# Fitting a helical minibinder to MarR

The surface covered by this binder is mostly helical. Hydrophobic and aromatic side chains from near both ends of the target chain lie among charged residues, beside a loop bearing a valine and a leucine. The target is the multiple antibiotic resistance protein MarR from Candidatus Venteria ishoeyi.

Target sequence: MIVHIMHTGHLLDNKVSTMLKEFAITHVQFNILKVLEAAHPEPLSVGEIKHGVLFSNSDVTRIIDRLVNKKLVERELCPNNRRKMDIKMSSDGFELLKRIAPKLTETFDDYYERNISDKDAQNIISLLKKIKG

Starting binder sequence: MSTVDIMYALYMILQIIMHIYELRRAAEESGSEDSEEFKDELEEAEEQLDYYFDLLEKLEAAASN

The two are predicted to dock like this:
Amino acid sequence: MIVHIMHTGHLLDNKVSTMLKEFAITHVQFNILKVLEAAHPEPLSVGEIKHGVLFSNSDVTRIIDRLVNKKLVERELCPNNRRKMDIKMSSDGFELLKRIAPKLTETFDDYYERNISDKDAQNIISLLKKIKG
Amino acid sequence: MSTVDIMYALYMILQIIMHIYELRRAAEESGSEDSEEFKDELEEAEEQLDYYFDLLEKLEAAASN
Repeated sequence: MIVHIMHTGHLLDNKVSTMLKEFAITHVQFNILKVLEAAHPEPLSVGEIKHGVLFSNSDVTRIIDRLVNKKLVERELCPNNRRKMDIKMSSDGFELLKRIAPKLTETFDDYYERNISDKDAQNIISLLKKIKG
Repeated sequence: MSTVDIMYALYMILQIIMHIYELRRAAEESGSEDSEEFKDELEEAEEQLDYYFDLLEKLEAAASN
């Protein structure tokens, strides 16, 4: 069972990575954009972004710098002058995610439709919650 | 609320569980299950898992309304 789950997860990861190459972004760059999207309209600090970023060995600050250079993400000094930069997604970042969304849906539907019903998905969520703890 | 957002959260949960499995396996193979480095990595991965389960709960609540 665990070997099958690992194989399935790697196949899906490969499909997502291949799709993202069409938009010239990496997995971790996309991950950060999705974290910012979920928090919108609230900006996040780097520390807050890290809560949703899987790739723990990655320098999240450096990756955010790259996203700022691509104009997908904006840094803003906090008005309360806490010496922290607030980070939020730009309008170009939202437009990019809008273009990716249908491709991401297609990637998941091709895989999901073959093997998993909506009931199975809810059962998987329930089982994962038990495994966690 | 978008179905794709729920699917993405599930995808991330799967990736994190795979990562936890790989961390545990690497620690077992190297005999470092008690190391501070392993414990820190596992704790970080568990915090990331909490983030996506919380996100999923919010997305499911929104879909019910």

The 65-residue binder began with its first helix laid across the target's helices, while its second reached the loop and the C-terminal helix. All structures and effects on binding described here were computed, and none was measured. Each variant was built on and compared with the parent, meaning the best design up to that point.

## 1. E47Q/Y52W

With E47Q/Y52W, predicted binding improved, and the variant became the parent. Both positions lie on the binder's second helix. Gln47 settled against target His51, which the glutamate had only grazed. Trp52 kept the tyrosine's packing and backbone hydrogen bond with target Gly52 but gave up the bond to target Asn31. Binder Met12 and Leu55 gained contacts with target Asn31 and Ala38, respectively, suggesting a closer fit from one or both changes.

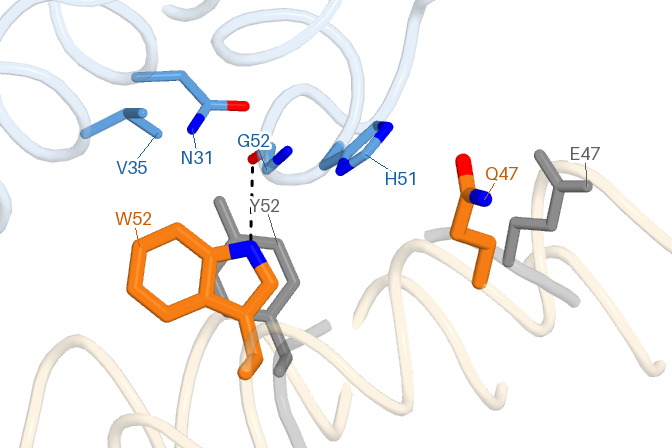
Y52W and E47Q, with old side chains in gray, new ones in orange, and target Asn31, Val35, His51 and Gly52 in blue. Here and below, any dashes link polar atoms that lie close in one sampled model; the text follows the consensus of the predictions, so the two can differ.

## 2. I13F/E44Q/Y51T

Computed binding went down sharply with I13F/E44Q/Y51T, and the binder could not be placed reliably. In the parent, Tyr51 had rested on target Val35, His51 and Gly52, Glu44 had hydrogen-bonded to target Ser56, and Ile13 had lacked a steady partner. Threonine may have been too short to replace the ring, although the other changes could have contributed.

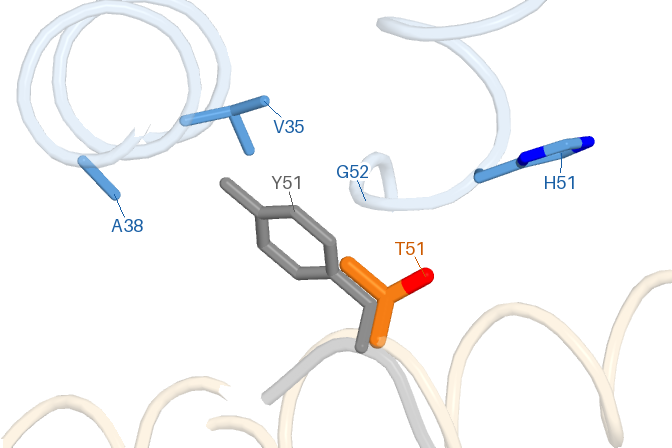
Y51T beside target Val35, Ala38, His51 and Gly52.

## 3. M7L/E44N/Q48Y

The M7L/E44N/Q48Y variant was much less likely to bind, by the model. Leu7 kept the methionine's partners, target Phe108 and Tyr112. Tyr48 spread over target His51, Val53 and Leu54, but hydrogen bonds to target Ser56 and the Val53 backbone disappeared, and binder Gln47 lost its packing. A large ring may fit poorly against this loop.

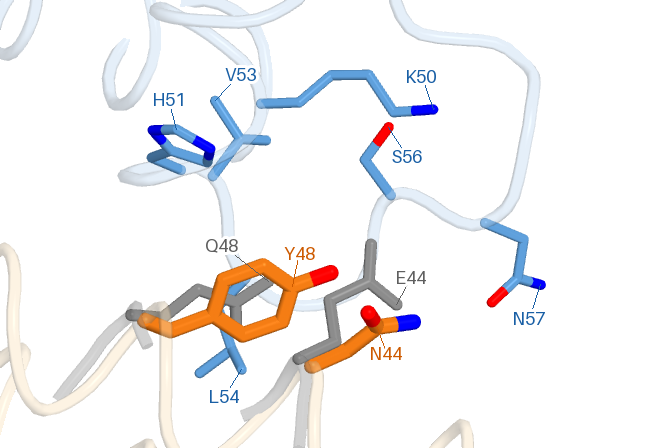
Q48Y and E44N with target His51, Val53, Leu54 and Ser56.

## 4. D5F/Y8G/Y11E

D5F/Y8G/Y11E greatly reduced predicted binding and left no dependable pose. On the parent's first helix, Asp5 had paired with target Lys34, Tyr8 had packed among target Phe30, Lys34, Leu104 and Phe108, and Tyr11 had filled an adjoining site. Removing both rings probably emptied much of this surface, and Glu11 would have brought a like charge near target Asp13.

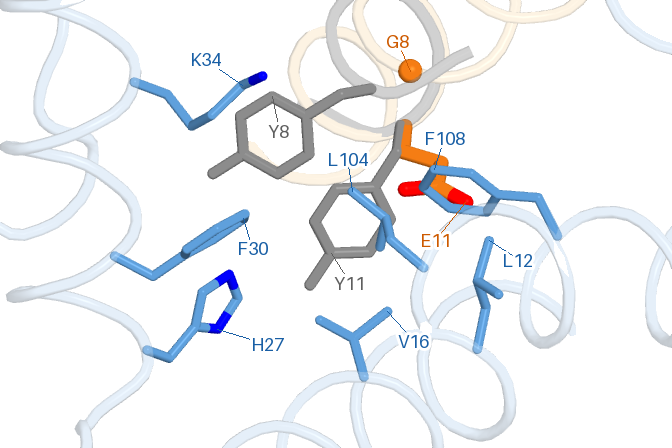
Y11E and Y8G laid onto the parent's pose, near target Leu12, His27, Phe30 and Phe108.

## 5. Y11F/Q48I/F53E

Computed binding went up with Y11F/Q48I/F53E, and all three changes were carried forward. Phe11 retained the packing on target Leu12, Asp13, Val16, His27 and Phe108, so the tyrosine's hydrogen bonds to Asp13 and His27 appeared dispensable. Ile48 traded hydrogen bonds for nonpolar contact along target Gly52, Val53 and Leu54. Glu53 formed a salt bridge with target Lys129, where phenylalanine had simply packed, while binder Asp50 lost its bridge to target Lys132. No single change could be credited.

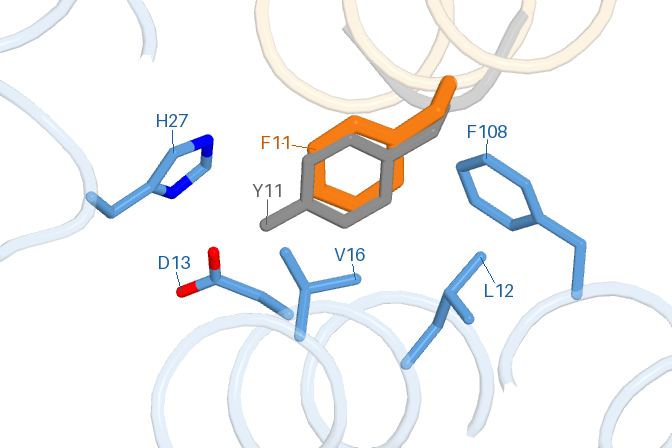
Y11F among target Leu12, Asp13, Val16, His27 and Phe108.

## 6. F11W/Q15K

F11W/Q15K made the design far less likely to bind, by the model. Trp11 lost the contacts with target Val16 and His27, as though the larger ring could not sit in the same way. Lys15 gained a salt bridge to target Asp13 but lacked the glutamine's bond to the target Gly9 backbone. Binder Met18 and Glu22 both lost contact with target His10, hinting at a shifted helix.

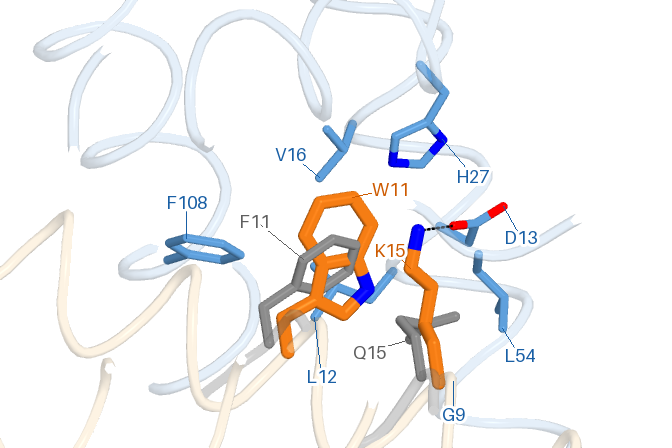
F11W and Q15K near target Gly9, Asp13, Val16 and His27.

## 7. M7Y/E22F/R24G

Predicted binding was reduced by M7Y/E22F/R24G. Tyr7 stayed on target Phe108 and Tyr112 and added a hydrogen bond to target Asp118. Phe22 still touched target Met6 but could not replace the glutamate's bond to target His10, and Gly24 lost the arginine's bond to the target Lys132 backbone. Those losses, perhaps with glycine's tendency to loosen a helix, seem to have outweighed the gain.

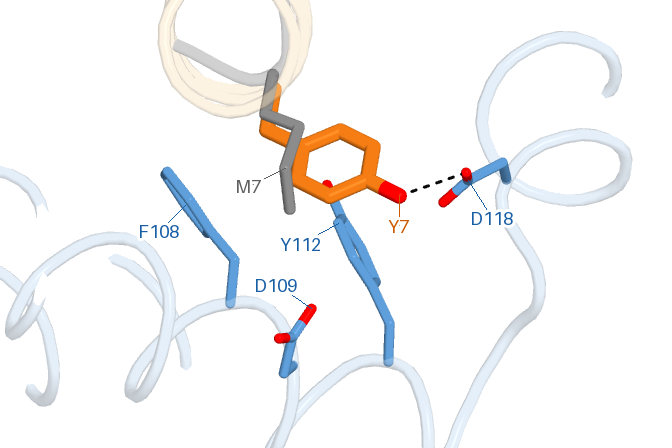
M7Y beside target Phe108, Asp109, Tyr112 and Asp118.

## 8. M18I/R24K/S64A

M18I/R24K/S64A left predicted binding essentially unchanged, and the parent was kept. Ile18 held on to target Met6 and Gly9 but not His10, while Lys24 reproduced the arginine's bond to the target Lys132 backbone. Binder position 64 had no steady contact either way, and binder Leu10 picked up target Gln122. These small exchanges may have balanced out.

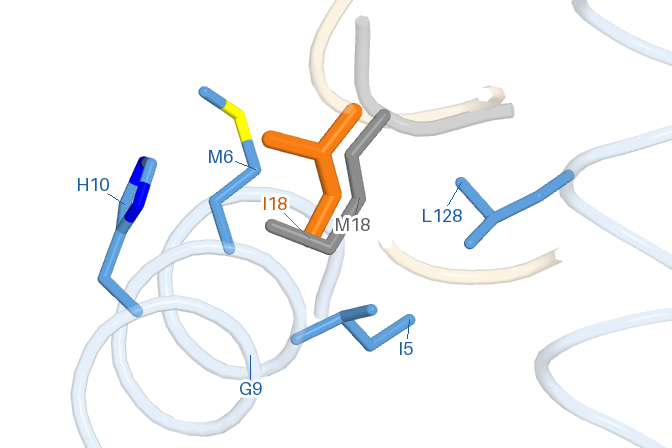
M18I with target Ile5, Met6, Gly9, His10 and Leu128.

## 9. D5Y/M12L

With D5Y/M12L, computed binding fell steeply, and no trustworthy complex emerged. Tyrosine removed the charge that had paired binder Asp5 with target Lys34, and leucine put a branched side chain where Met12 had lain against target Asn31. The salt bridge may have been worth the nearby repulsion from target Glu37, but the two changes were not separated.

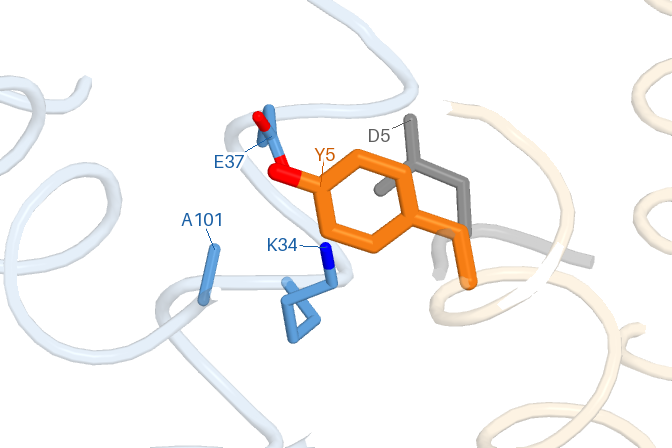
D5Y near target Lys34, Glu37 and Ala101.

## 10. Y8Q/I20Q/E53W

Y8Q/I20Q/E53W strongly reduced predicted binding, leaving the binder's placement uncertain. The parent's Tyr8 had hydrogen-bonded to target His27 while packing on target Phe30, Lys34, Leu104 and Phe108. Glutamine offers a polar tip without that broad ring face, a plausible cost. The variant also removed Ile20, which had touched target Lys132, and the charge that had paired with target Lys129.

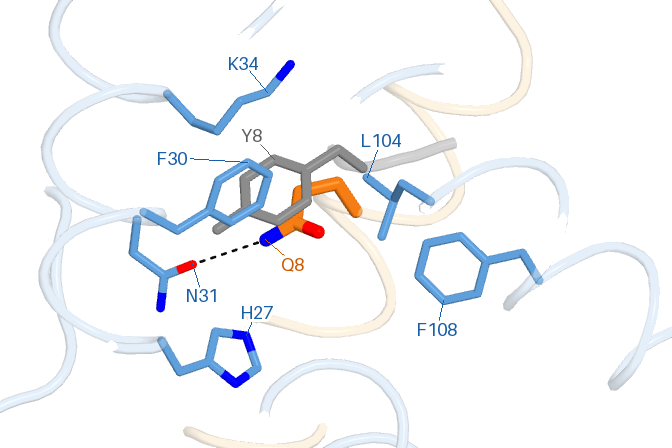
Y8Q among target His27, Phe30, Lys34, Leu104 and Phe108.

## 11. F11Y/I48W/L55F

By the model, F11Y/I48W/L55F was much less likely to bind. Tyr11 regained its hydrogen bonds to target Asp13 and His27, Trp48 bonded to the backbone of target Lys50 and Val53, and binder Phe55 kept the leucine's contact with target Ala38. However, binder Gln15 came off target Asp13, and binder His19 off target Leu54. Added bulk may have disturbed the fit, but the contacts did not readily explain so large a drop.

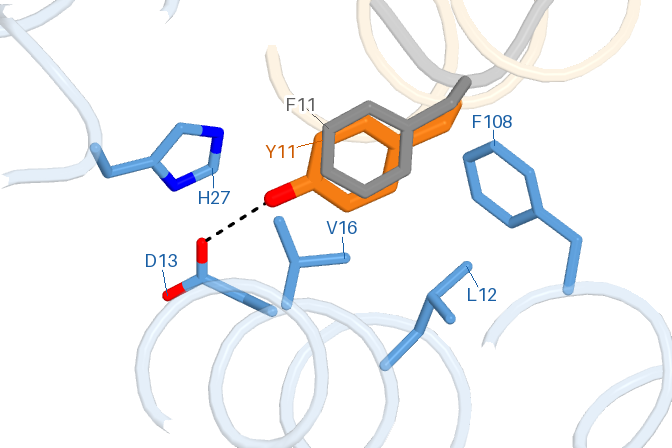
F11Y with target Leu12, Asp13, Val16, His27 and Phe108.

## 12. M12Q/E44N

Computed binding went down with M12Q/E44N. Met12 had packed against target Asn31, whereas glutamine only brushed it and target His27. Asn44 lost an already marginal contact with target Ser56. Binder Tyr8 gained a hydrogen bond to target Asn31, but binder Gln15 stopped packing on target Asp13. The new bond apparently did not repay the lost packing.

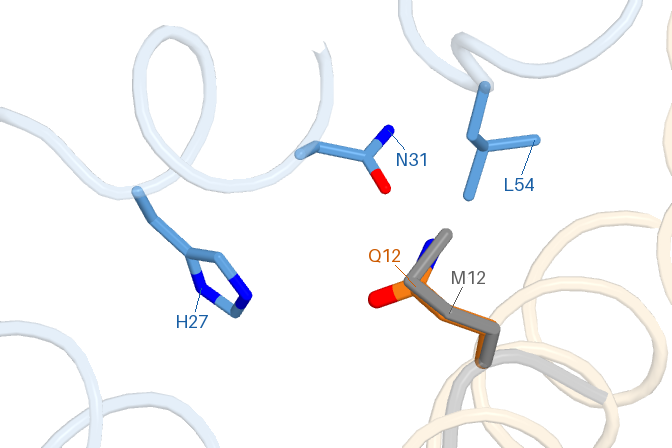
M12Q beside target His27, Asn31 and Leu54.

## 13. Y8I/E44K/L49K

Y8I/E44K/L49K gave a large fall in predicted binding and no reliable arrangement of the two chains. Isoleucine is hydrophobic but lacks the reach of Tyr8 and its hydroxyl for target His27. Lys49 also put a positive charge where leucine had packed against target Lys132, so repulsion may have contributed. Binder Glu44 had only skimmed target Ser56.

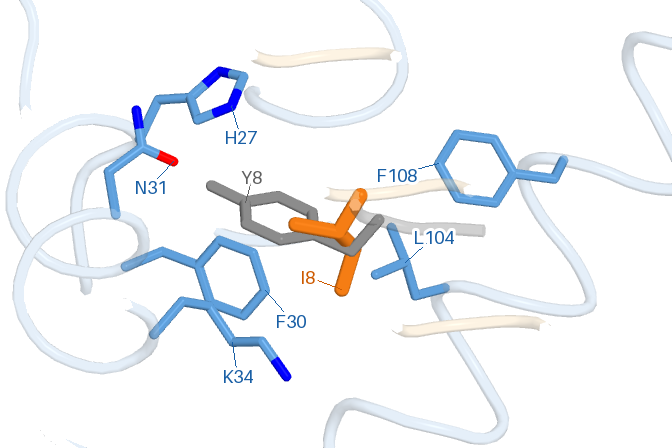
Y8I near target His27, Phe30, Lys34 and Phe108.

## 14. Y8K/I20M

Y8K/I20M was far less likely to bind, by the model, which could not dock it with confidence. Methionine was a fairly conservative replacement for Ile20 beside target Lys132. Lys8 seemed the likelier cause, since it would bring a charge to target Phe30, Leu104 and Phe108, close to the already positive Lys34.

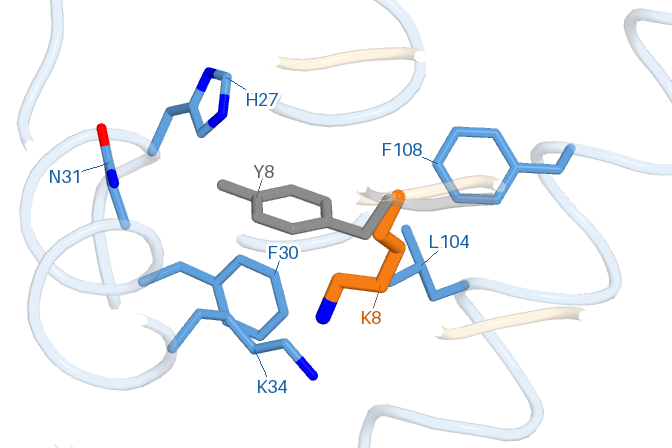
Y8K laid onto the parent's pose, with target Phe30, Lys34, Leu104 and Phe108.

## 15. Q15L/I16T/M18I

Q15L/I16T/M18I improved predicted binding and became the parent. Leu15 kept the packing on target Asp13 without the glutamine's bond to the target Gly9 backbone. Thr16 hardly reached target Leu54, where isoleucine had packed, and Ile18 retained only target Met6. Binder Tyr8 gained packing on target His27. These mostly thinner contacts did not explain the gain, though leucine may be cheaper to bury than a polar amide.

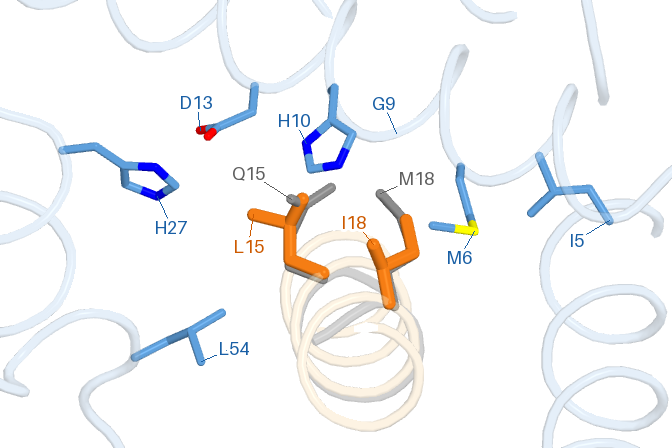
M18I and Q15L beside target Met6, Gly9, His10 and Asp13.

## 16. Y8M/W52Y

Computed binding dropped a long way with Y8M/W52Y, and the pose became uncertain. Trp52 had hydrogen-bonded to the target Gly52 backbone, but tyrosine had done so too in the starting design. Suspicion therefore fell more on Met8, whose flexible chain could supply neither a ring for target Phe30 and Phe108 nor a hydroxyl for target His27.

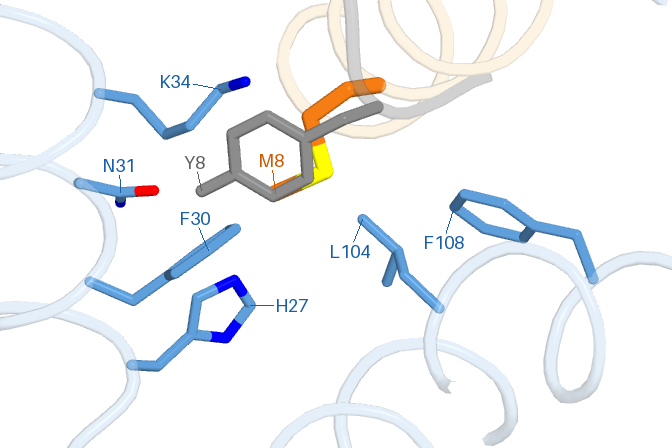
Y8M among target His27, Phe30, Leu104 and Phe108.

## 17. R24K/D40S/S64A

Predicted binding stayed about the same with R24K/D40S/S64A, so the parent stood. Lys24 hydrogen-bonded to the backbone of target Lys132, a residue this parent's arginine scarcely touched, while binder Glu60 lost its bond to target Gln122. Binder positions 40 and 64 made no steady target contact before or after, consistent with the flat result.

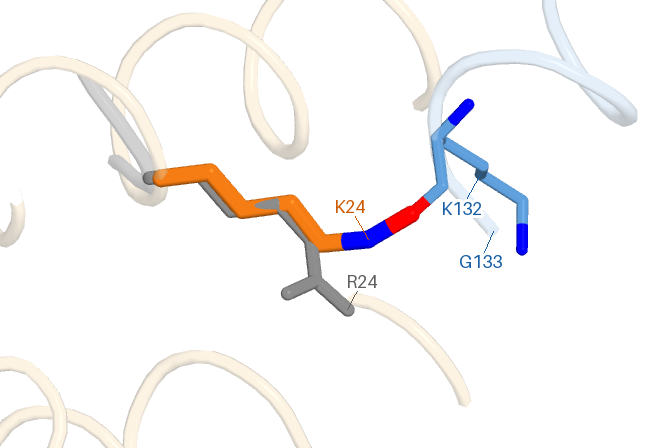
R24K beside target Lys132 and Gly133.

## 18. E22K/R24Y/L56P

E22K/R24Y/L56P sharply reduced predicted binding. Lys22 still packed on target Met6 but lost the bond to target His10. Tyr24 and Pro56 gave up light contacts near the target's C-terminus, and proline probably distorted the second helix, where Glu60 lost its bond to target Gln122. New contacts from binder Ile18 to target Ile5 and binder Asp50 to target Lys132 did not compensate.

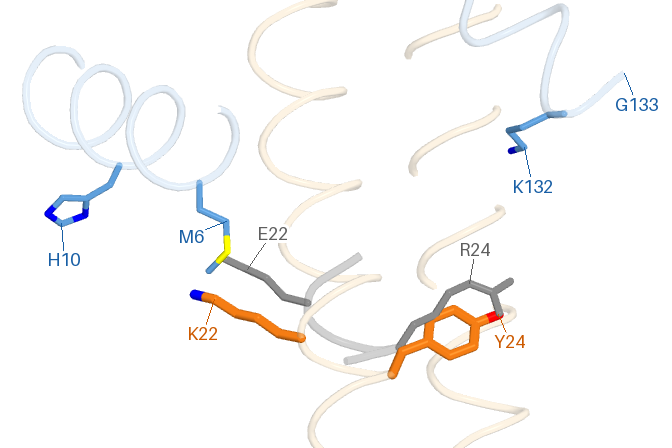
E22K and R24Y with target Met6, His10, Lys132 and Gly133.

## 19. Y8N/I18W/I20Y

With Y8N/I18W/I20Y, the design was much less likely to bind, by the model, and had no well-defined pose. Asparagine was probably too small and polar for the Tyr8 site. Large rings replacing Ile18, on target Met6, and Ile20, just touching target Lys132, may also have crowded the interface.

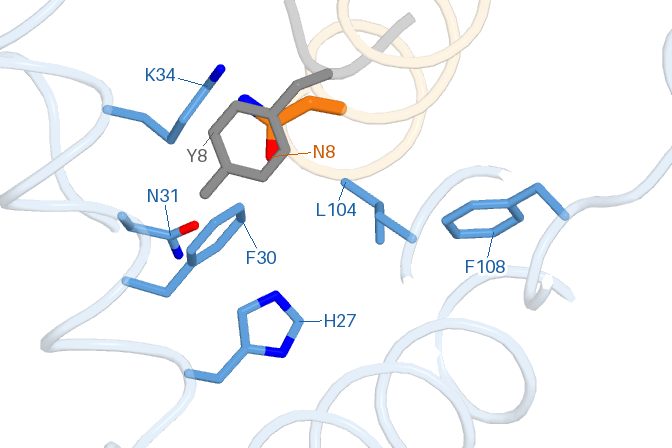
Y8N near target His27, Phe30, Asn31 and Phe108.

## What this surface asks of a binder

The best design was variant 15, carrying Y11F/Q15L/I16T/M18I/E47Q/Q48I/Y52W/F53E. Its predicted binding was greatly improved over the start, and its interface was modelled with confidence.

Final binder sequence: MSTVDIMYALFMILLTIIHIYELRRAAEESGSEDSEEFKDELEEAEQILDYWEDLLEKLEAAASN

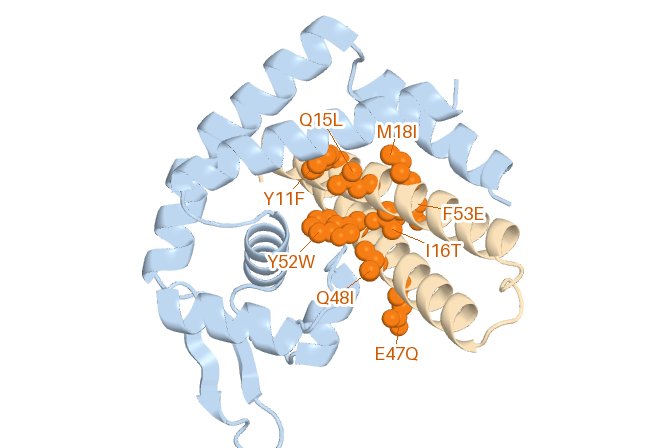
The final complex, with the target pale blue, the binder pale orange, and side chains that differ from the start as orange spheres.

The predictions favored two aromatic residues on the binder's first helix: Tyr8 against target His27, Phe30, Lys34, Leu104 and Phe108, and Phe11 in the adjoining site by target Leu12 and Val16. Every variant lacking Tyr8 lost a reliable pose, as did both lacking Asp5, although neither residue was changed alone. Nonpolar side chains at binder positions 7, 12, 15 and 18 extended this face, flanked by Asp5 paired with target Lys34 and Glu22 bonded to target His10.

On the second helix, the favored combination put a compact, nonpolar Ile48 along the target loop, Tyr51 and Trp52 by target Gly52, and Glu53 opposite target Lys129.

Although the evidence came from grouped changes, the predictions argued against replacing binder Tyr8, against large rings at 48 or tryptophan at 11, and against glycine or proline within the helices. They tended to favor well-sized nonpolar side chains over extra hydrogen bonds, with charge pairs kept at the flanks.